A phenylalanine in a loop of large ribosomal subunit protein eL33, the target, lay at the center of the site addressed by a 94-residue minibinder. All structures were computed, and each effect on binding was judged from a model's assessment of the predicted interface, not from measurement.

Target sequence: MEAVISNYRSGARTQKPNQIVLEIEETKNKDDVKALLGRKVEWTTPGGNKINGEITRVHGNKGNVIAKFERGLPGQAFGTKVQIL

Starting binder: DYYFIFNFLRNIYYYLKREYGFSIFQVYRIRERFKELEGREYYREFERLYERGDDRGMRRVFREFRRQFYRFLRREVPVERERKREEERRRQQQ

The two are predicted to dock like this:
Amino acid sequence: MEAVISNYRSGARTQKPNQIVLEIEETKNKDDVKALLGRKVEWTTPGGNKINGEITRVHGNKGNVIAKFERGLPGQAFGTKVQIL
Amino acid sequence: DYYFIFNFLRNIYYYLKREYGFSIFQVYRIRERFKELEGREYYREFERLYERGDDRGMRRVFREFRRQFYRFLRREVPVERERKREEERRRQQQ
């Protein structure tokens, strides 16, 4: 299953570059994504290295989620795919 | 470090969403076509410069990336709009 990076999770005064909003084409509402909580995710760098994360929250009402990655993703990650394992 | 690149791409997405109703999945397709046709070297160079901590090099490469990505968008947005219309026509026929 795949998702696309659509934003960083924002705080009131800071951005959290290791917490990423993921949009999933197959999901349409928050009930669709509840089963995905706790699932591991993986982003592959252009050089082939992998950055791991985990789906931690439902985000909004349209089937989006937040994943927390082991470190911040680079700026070119916007609009690229993440693997849901 | 990479934040200005992320902001640029996100602002493009918000513009395309507002003006044309594009989804993030359409932006993904546009980015993959740009990478395949014109832009693969930019992504490799960004990663290399980031690992070195070379912020000035990153910004120099970003200026050229931005110019080329804007040119690509002018050509690709009409193509993506037509592909979306064709998808919707097929879906309505079923």

That phenylalanine, target F78, met F6, L9, R10 and Y13 from the binder's first helix and I24 from its second. The second helix also ran across target strand residues V4, E23, T80 and K81 and reached the loop at P46. Each trial was compared with the current lead, initially the starting binder.

## Trial 1: Y2S

Y2S, in the binder's N-terminal loop, had a large positive predicted effect. The tyrosine had rested against target P74 and G75, whereas serine hydrogen-bonded to the G75 backbone. Binder I5 and the backbone of binder Y43 also gained contact with target Q76. A small hydroxyl side chain probably suited the exposed backbone at this glycine and let its neighbors settle closer. The variant became the current lead.

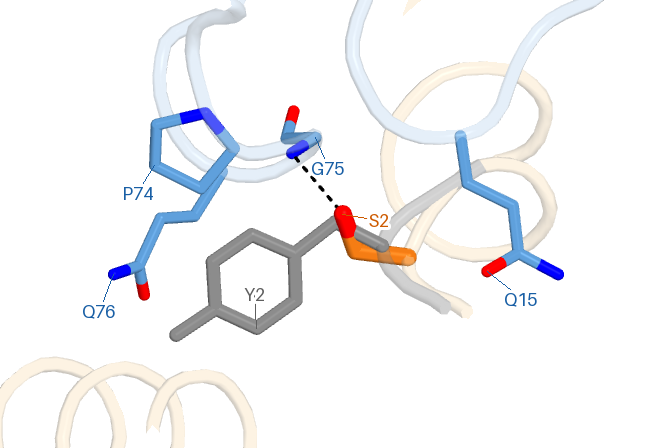
Binder change Y2S beside target P74, G75 and Q76, with the old side chain in gray, the new one in orange and target residues in blue. Dashes in these pictures mark polar contacts in a single prediction; the description keeps to bonds found in a majority of the models.

## Trial 2: F25Y

With F25Y in the binder's second helix, predicted binding was weaker. Tyrosine kept the ring's contacts with target V4, E23, I24 and E25 and added hydrogen bonds to the E23 and E25 backbone. Elsewhere, binder Y13 gained a hydrogen bond to target E23, while binder Y43 lost its backbone bond to target Q76. Stripping water from the added hydroxyl may have cost more than the new bonds returned. F25 was retained.

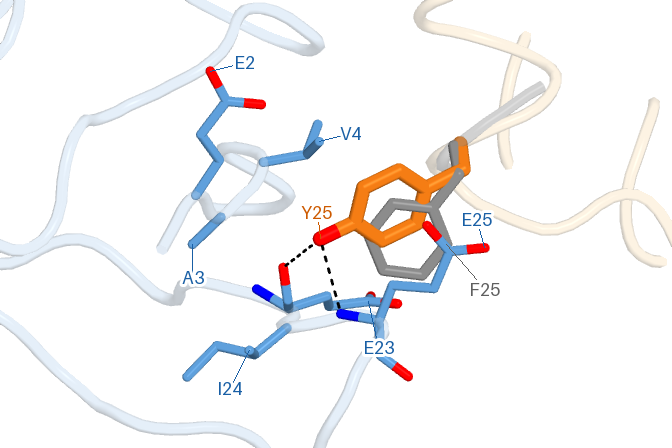
Binder change F25Y with target V4, E23, I24 and E25.

## Trial 3: I24L and R44E

The second-helix pair I24L and R44E was predicted to be strongly deleterious and was dropped. Binder I24 had fitted among target V4, S6, E23 and F78, while R44 only grazed target P46. The variant could not be placed reliably on the target, so its contacts were unknown. Altered branching at the more engaged position 24 was a plausible cause, although this trial did not separate the changes.

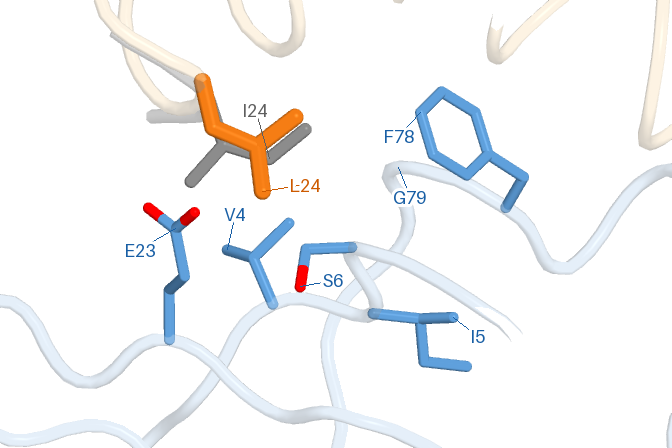
Binder change I24L among target V4, S6, E23 and F78.

## Trial 4: D1E and L9P

Combining D1E in the binder's N-terminal loop with L9P in its first helix was computed to be highly unfavorable. D1 had made no consistent contact, but L9 had lain against target F78. No dependable binding arrangement emerged for the variant. Proline lacks the amide hydrogen needed within a helix and may have distorted the segment facing F78. Neither change was kept.

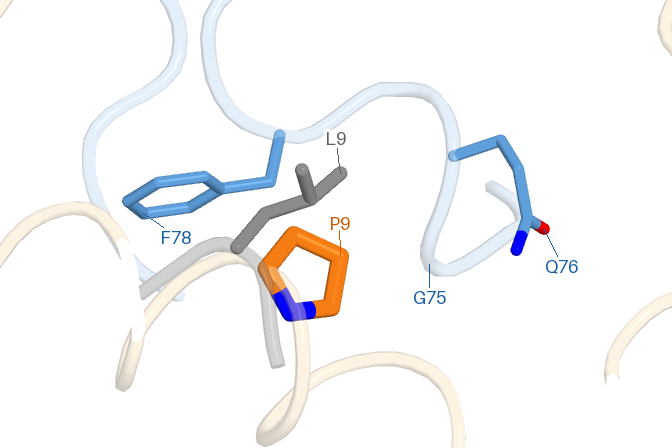
Binder change L9P near target G75, Q76 and F78.

## Trial 5: R31F and Y50W

R31F and Y50W, both in the second helix, together strengthened predicted binding. Binder R31 had hydrogen-bonded to the backbone of target Q76 and F78, and phenylalanine instead packed against F78 and G79. At binder position 50, tryptophan kept the tyrosine's contact with target P74 and extended to R71. Binder L9 also reached target Q76, although the Y43 backbone bond to that residue was lost. Broader nonpolar coverage apparently outweighed the missing hydrogen bonds, but neither change could be credited alone. Both entered the current lead.

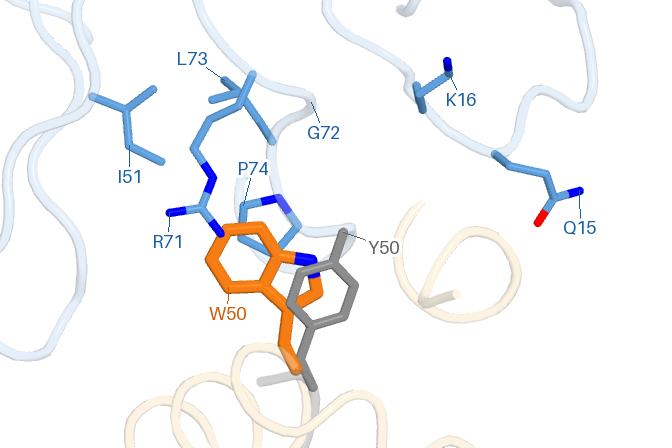
Binder change Y50W with target R71, G72, L73 and P74.

## Trial 6: I24K and Y43G

The predicted effect of I24K with Y43G, in the second helix, was strongly negative. Lysine formed a salt bridge with target E23 but gave up the isoleucine's packing against V4, S6 and F78. Glycine scarcely reached target P46 and Q76, which the tyrosine had covered. Among other shifts, binder F25 lost target V4 and E23, while binder Y28 gained a hydrogen bond to E23. The new polar contacts seemingly could not replace the lost packing, and glycine may also have loosened the helix. The pair was discarded.

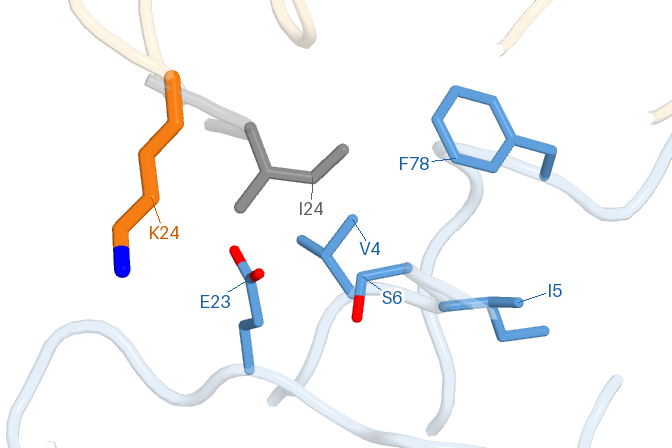
Binder change I24K with target V4, S6, E23 and F78.

## Trial 7: E47F

E47F, in the second helix, was predicted to be neutral. The glutamate had hydrogen-bonded to target T45, N49 and the G47 backbone. Phenylalanine replaced that network with packing against target W43, T45, P46 and P74, while binder Y43 lost contact with P46. Polar and nonpolar interactions appeared to trade about evenly here, and E47 stayed.

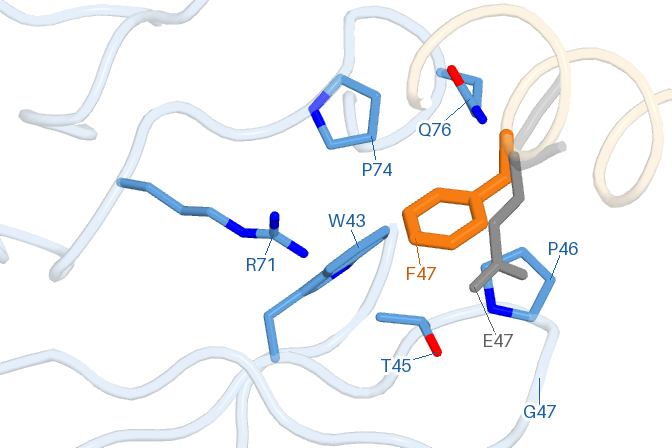
Binder change E47F beside target W43, T45, P46 and P74.

## Trial 8: D1H and S2I

Changing the binder's N-terminal loop with D1H and S2I was computed to be unfavorable. D1 had only brushed target Q15, whereas S2 had hydrogen-bonded to the target G75 backbone. Neither replacement held a steady contact, although binder Y3 picked up target P17. Loss of the serine hydroxyl was the likelier explanation, but it was not isolated. The current lead was unchanged.

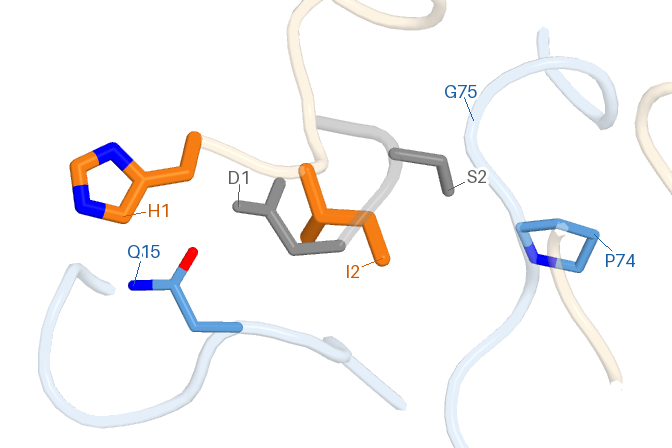
Binder changes S2I and D1H near target Q15, P74 and G75.

## Trial 9: F46S

F46S, in the second helix, weakened predicted binding and was not adopted. The ring had packed against target Q76, and serine hydrogen-bonded to it instead. Binder Y43 regained its backbone bond to Q76 and binder Y3 reached target P17, but binder L9 and E47 lost their packing against target Q76 and P46, respectively. This suggested that aromatic bulk supported the surrounding interface better than a small polar group.

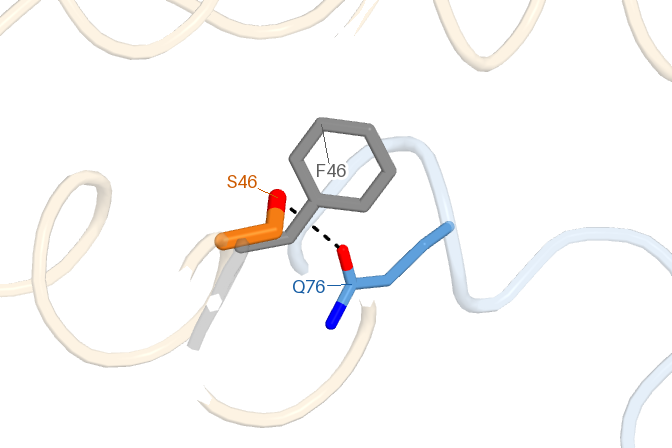
Binder change F46S next to target Q76.

## Trial 10: Y3N

Y3N, in the first helix, left predicted binding about the same. The binder's tyrosine had leaned on target Y8, and asparagine formed a hydrogen bond with that residue. Because Y8 offers both a ring and polar groups, either kind of partner may have served. The current lead kept Y3.

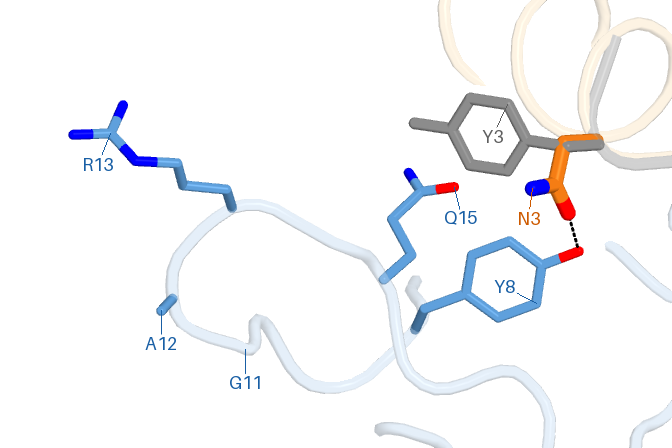
Binder change Y3N with target Y8, A12 and Q15.

## Trial 11: S2T and E51R

S2T in the N-terminal loop and E51R in the second helix had no appreciable predicted effect together. Threonine preserved the hydrogen bond to the target G75 backbone and added contact with P74. Arginine removed the salt bridge between binder E51 and target R71 and only skimmed target N49. Either the bridge contributed little or the changes offset each other. Neither was carried forward.

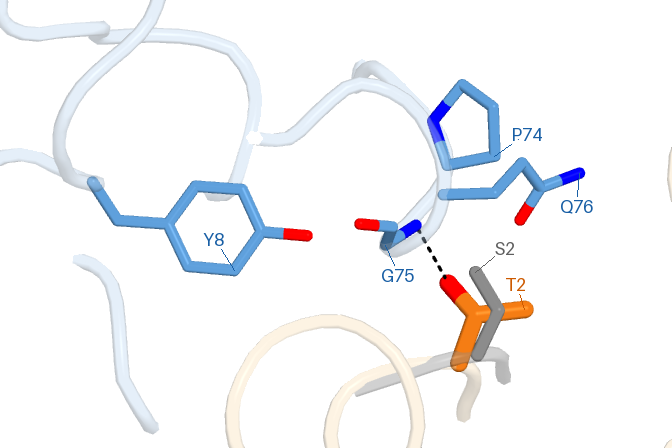
Binder change S2T beside target P74, G75 and Q76.

## Trial 12: D1S and Y28Q

D1S in the N-terminal loop, combined with Y28Q in the second helix, was predicted to be beneficial. Serine settled against target Q15, which the aspartate had hardly reached. Glutamine kept the tyrosine's contacts with target V4, T80 and K81 and added G79. A slimmer, flexible side chain may have followed this strand more closely, although the gain could have come from either position. This variant became the current lead.

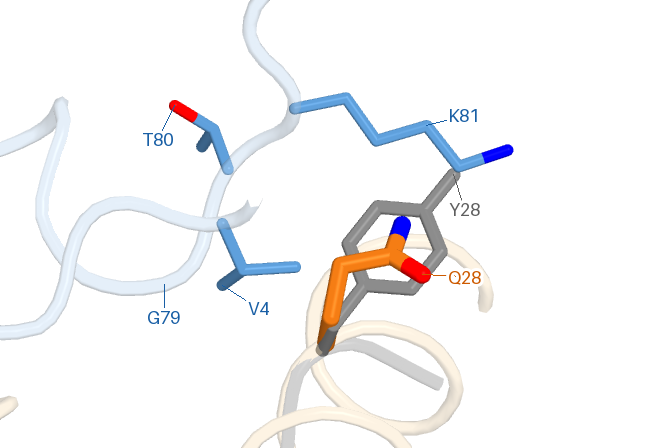
Binder change Y28Q with target V4, G79, T80 and K81.

## Trial 13: R44E

On its own, R44E in the second helix was computed to be neutral and was not retained. Arginine had made glancing contact with target P46 and G47, and glutamate was similarly marginal at P46. Tolerance of this charge reversal pointed to I24L as the main source of the loss in trial 3, although the current lead had changed since then.

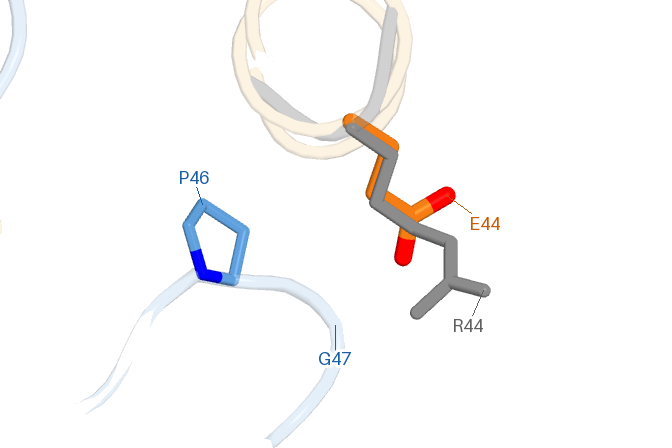
Binder change R44E near target P46 and G47.

## Trial 14: Y3N

Y3N, now in a binder carrying S1 and Q28, was again predicted to be neutral. Packing against target Y8 once more gave way to a hydrogen bond, supporting the inference that this first-helix position did not require a ring. Y3 remained in place.

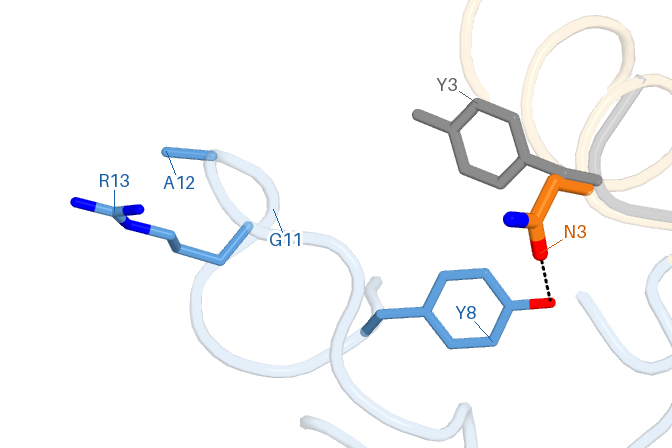
Binder change Y3N with target Y8, G11, A12 and R13.

## Trial 15: F25I

The predicted effect of F25I, in the second helix, was negative. Phenylalanine had spanned target V4, E23, I24 and E25, but the shorter isoleucine reached only E25. Taken with F25Y, this suggested that the patch suited the reach of an aromatic ring without an added hydroxyl. The binder kept F25.

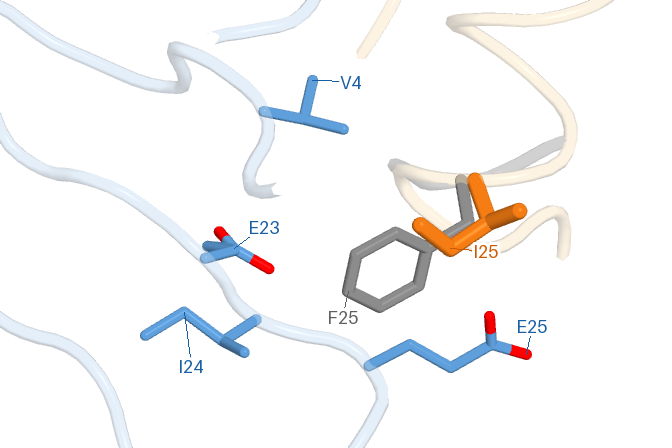
Binder change F25I beside target V4, E23, I24 and E25.

## Trial 16: E51W

Predicted binding was essentially unchanged by E51W in the second helix. The glutamate's salt bridge with target R71 was replaced by tryptophan packing against the same residue. Arginine can pair with either a carboxylate or an aromatic face, and the similar result in trial 11 also suggested that the bridge was dispensable. The change was not taken up.

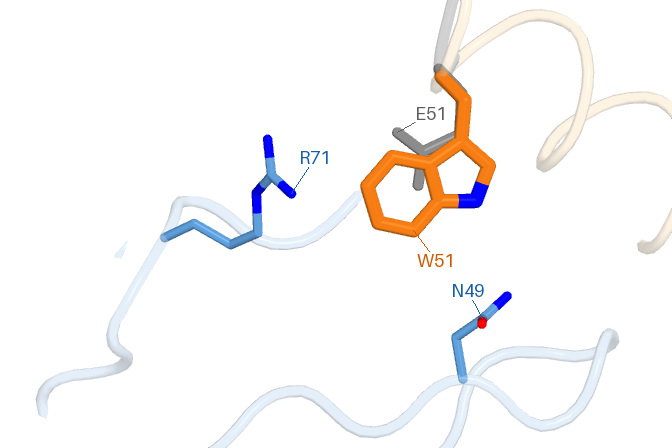
Binder change E51W with target N49 and R71.

## Trial 17: F6W and Q28Y

F6W in the first helix, with the reversion Q28Y in the second, was predicted to be deleterious. Tryptophan kept the contacts with target N7, Y8, G75 and F78 and added I5, but binder R10 lost its hydrogen bond to target N7. Tyrosine at binder position 28 gave up target G79. The larger ring may have displaced R10, or the reversion may have undone the gain of trial 12, and the effects could not be separated. Both changes were rejected.

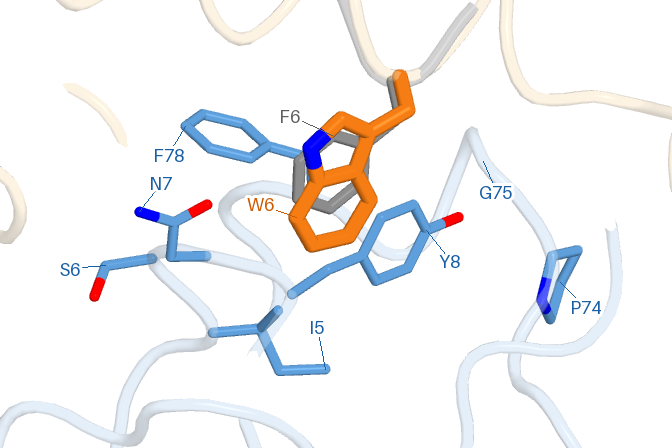
Binder change F6W among target I5, N7, Y8, G75 and F78.

## Trial 18: S2T and R44A

S2T in the N-terminal loop with R44A in the second helix was computed to make little difference. Threonine again held the serine's hydrogen bond to the target G75 backbone, while alanine lost only the arginine's faint contacts with target P46 and G47. This was consistent with a useful hydroxyl at binder position 2 and a minor role for position 44. The current lead stood.

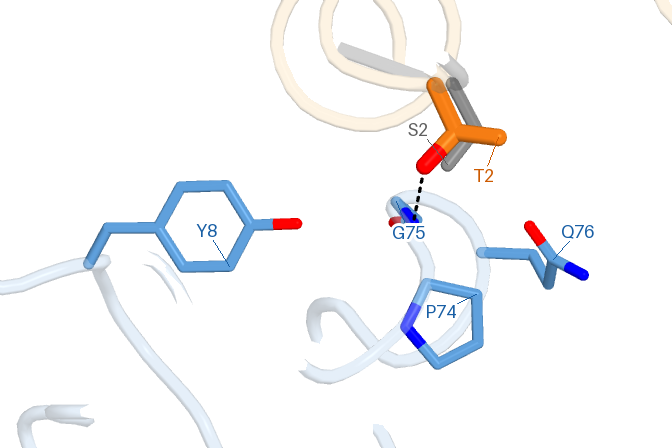
Binder change S2T with target Y8, P74, G75 and Q76.

## Final design and target preferences

The best design came from trial 12 and carried D1S, Y2S, Y28Q, R31F and Y50W. Its interface was modelled with confidence, and its predicted binding was much stronger than that of the starting binder.

Final binder: SSYFIFNFLRNIYYYLKREYGFSIFQVQRIFERFKELEGREYYREFERLWERGDDRGMRRVFREFRRQFYRFLRREVPVERERKREEERRRQQQ

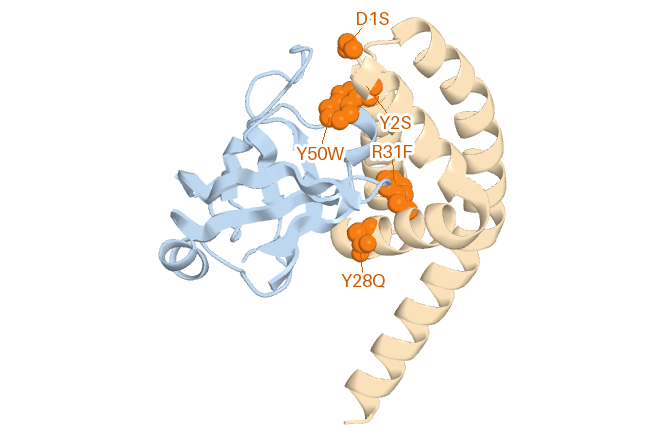
The final complex, with the target in pale blue, the binder in pale orange and side chains that differ from the start as orange spheres.

The predictions favored a largely nonpolar enclosure for target F78, built from binder F6, L9, Y13, I24 and F31, with R10 hydrogen-bonded to target N7. Along the target's strands they favored isoleucine at binder position 24, phenylalanine at 25 and glutamine at 28. The target stretch from R71 to Q76 was best matched by a small hydroxyl side chain at binder position 2 and aromatic residues at 43, 46 and 50. Support for binder S1, F6, L9, I24, Q28, F31, Y43 and W50 came only from paired changes, and R10 and Y13 were never varied.

Binder positions 3, 44, 47 and 51 tolerated the alternatives tried. The predictions argued against bulky residues at position 2, tyrosine or isoleucine at 25, serine at 46 and, less directly, replacing I24 or putting proline or glycine into the contacting helices. Added polar contacts generally brought no predicted gain when they came at the expense of packing.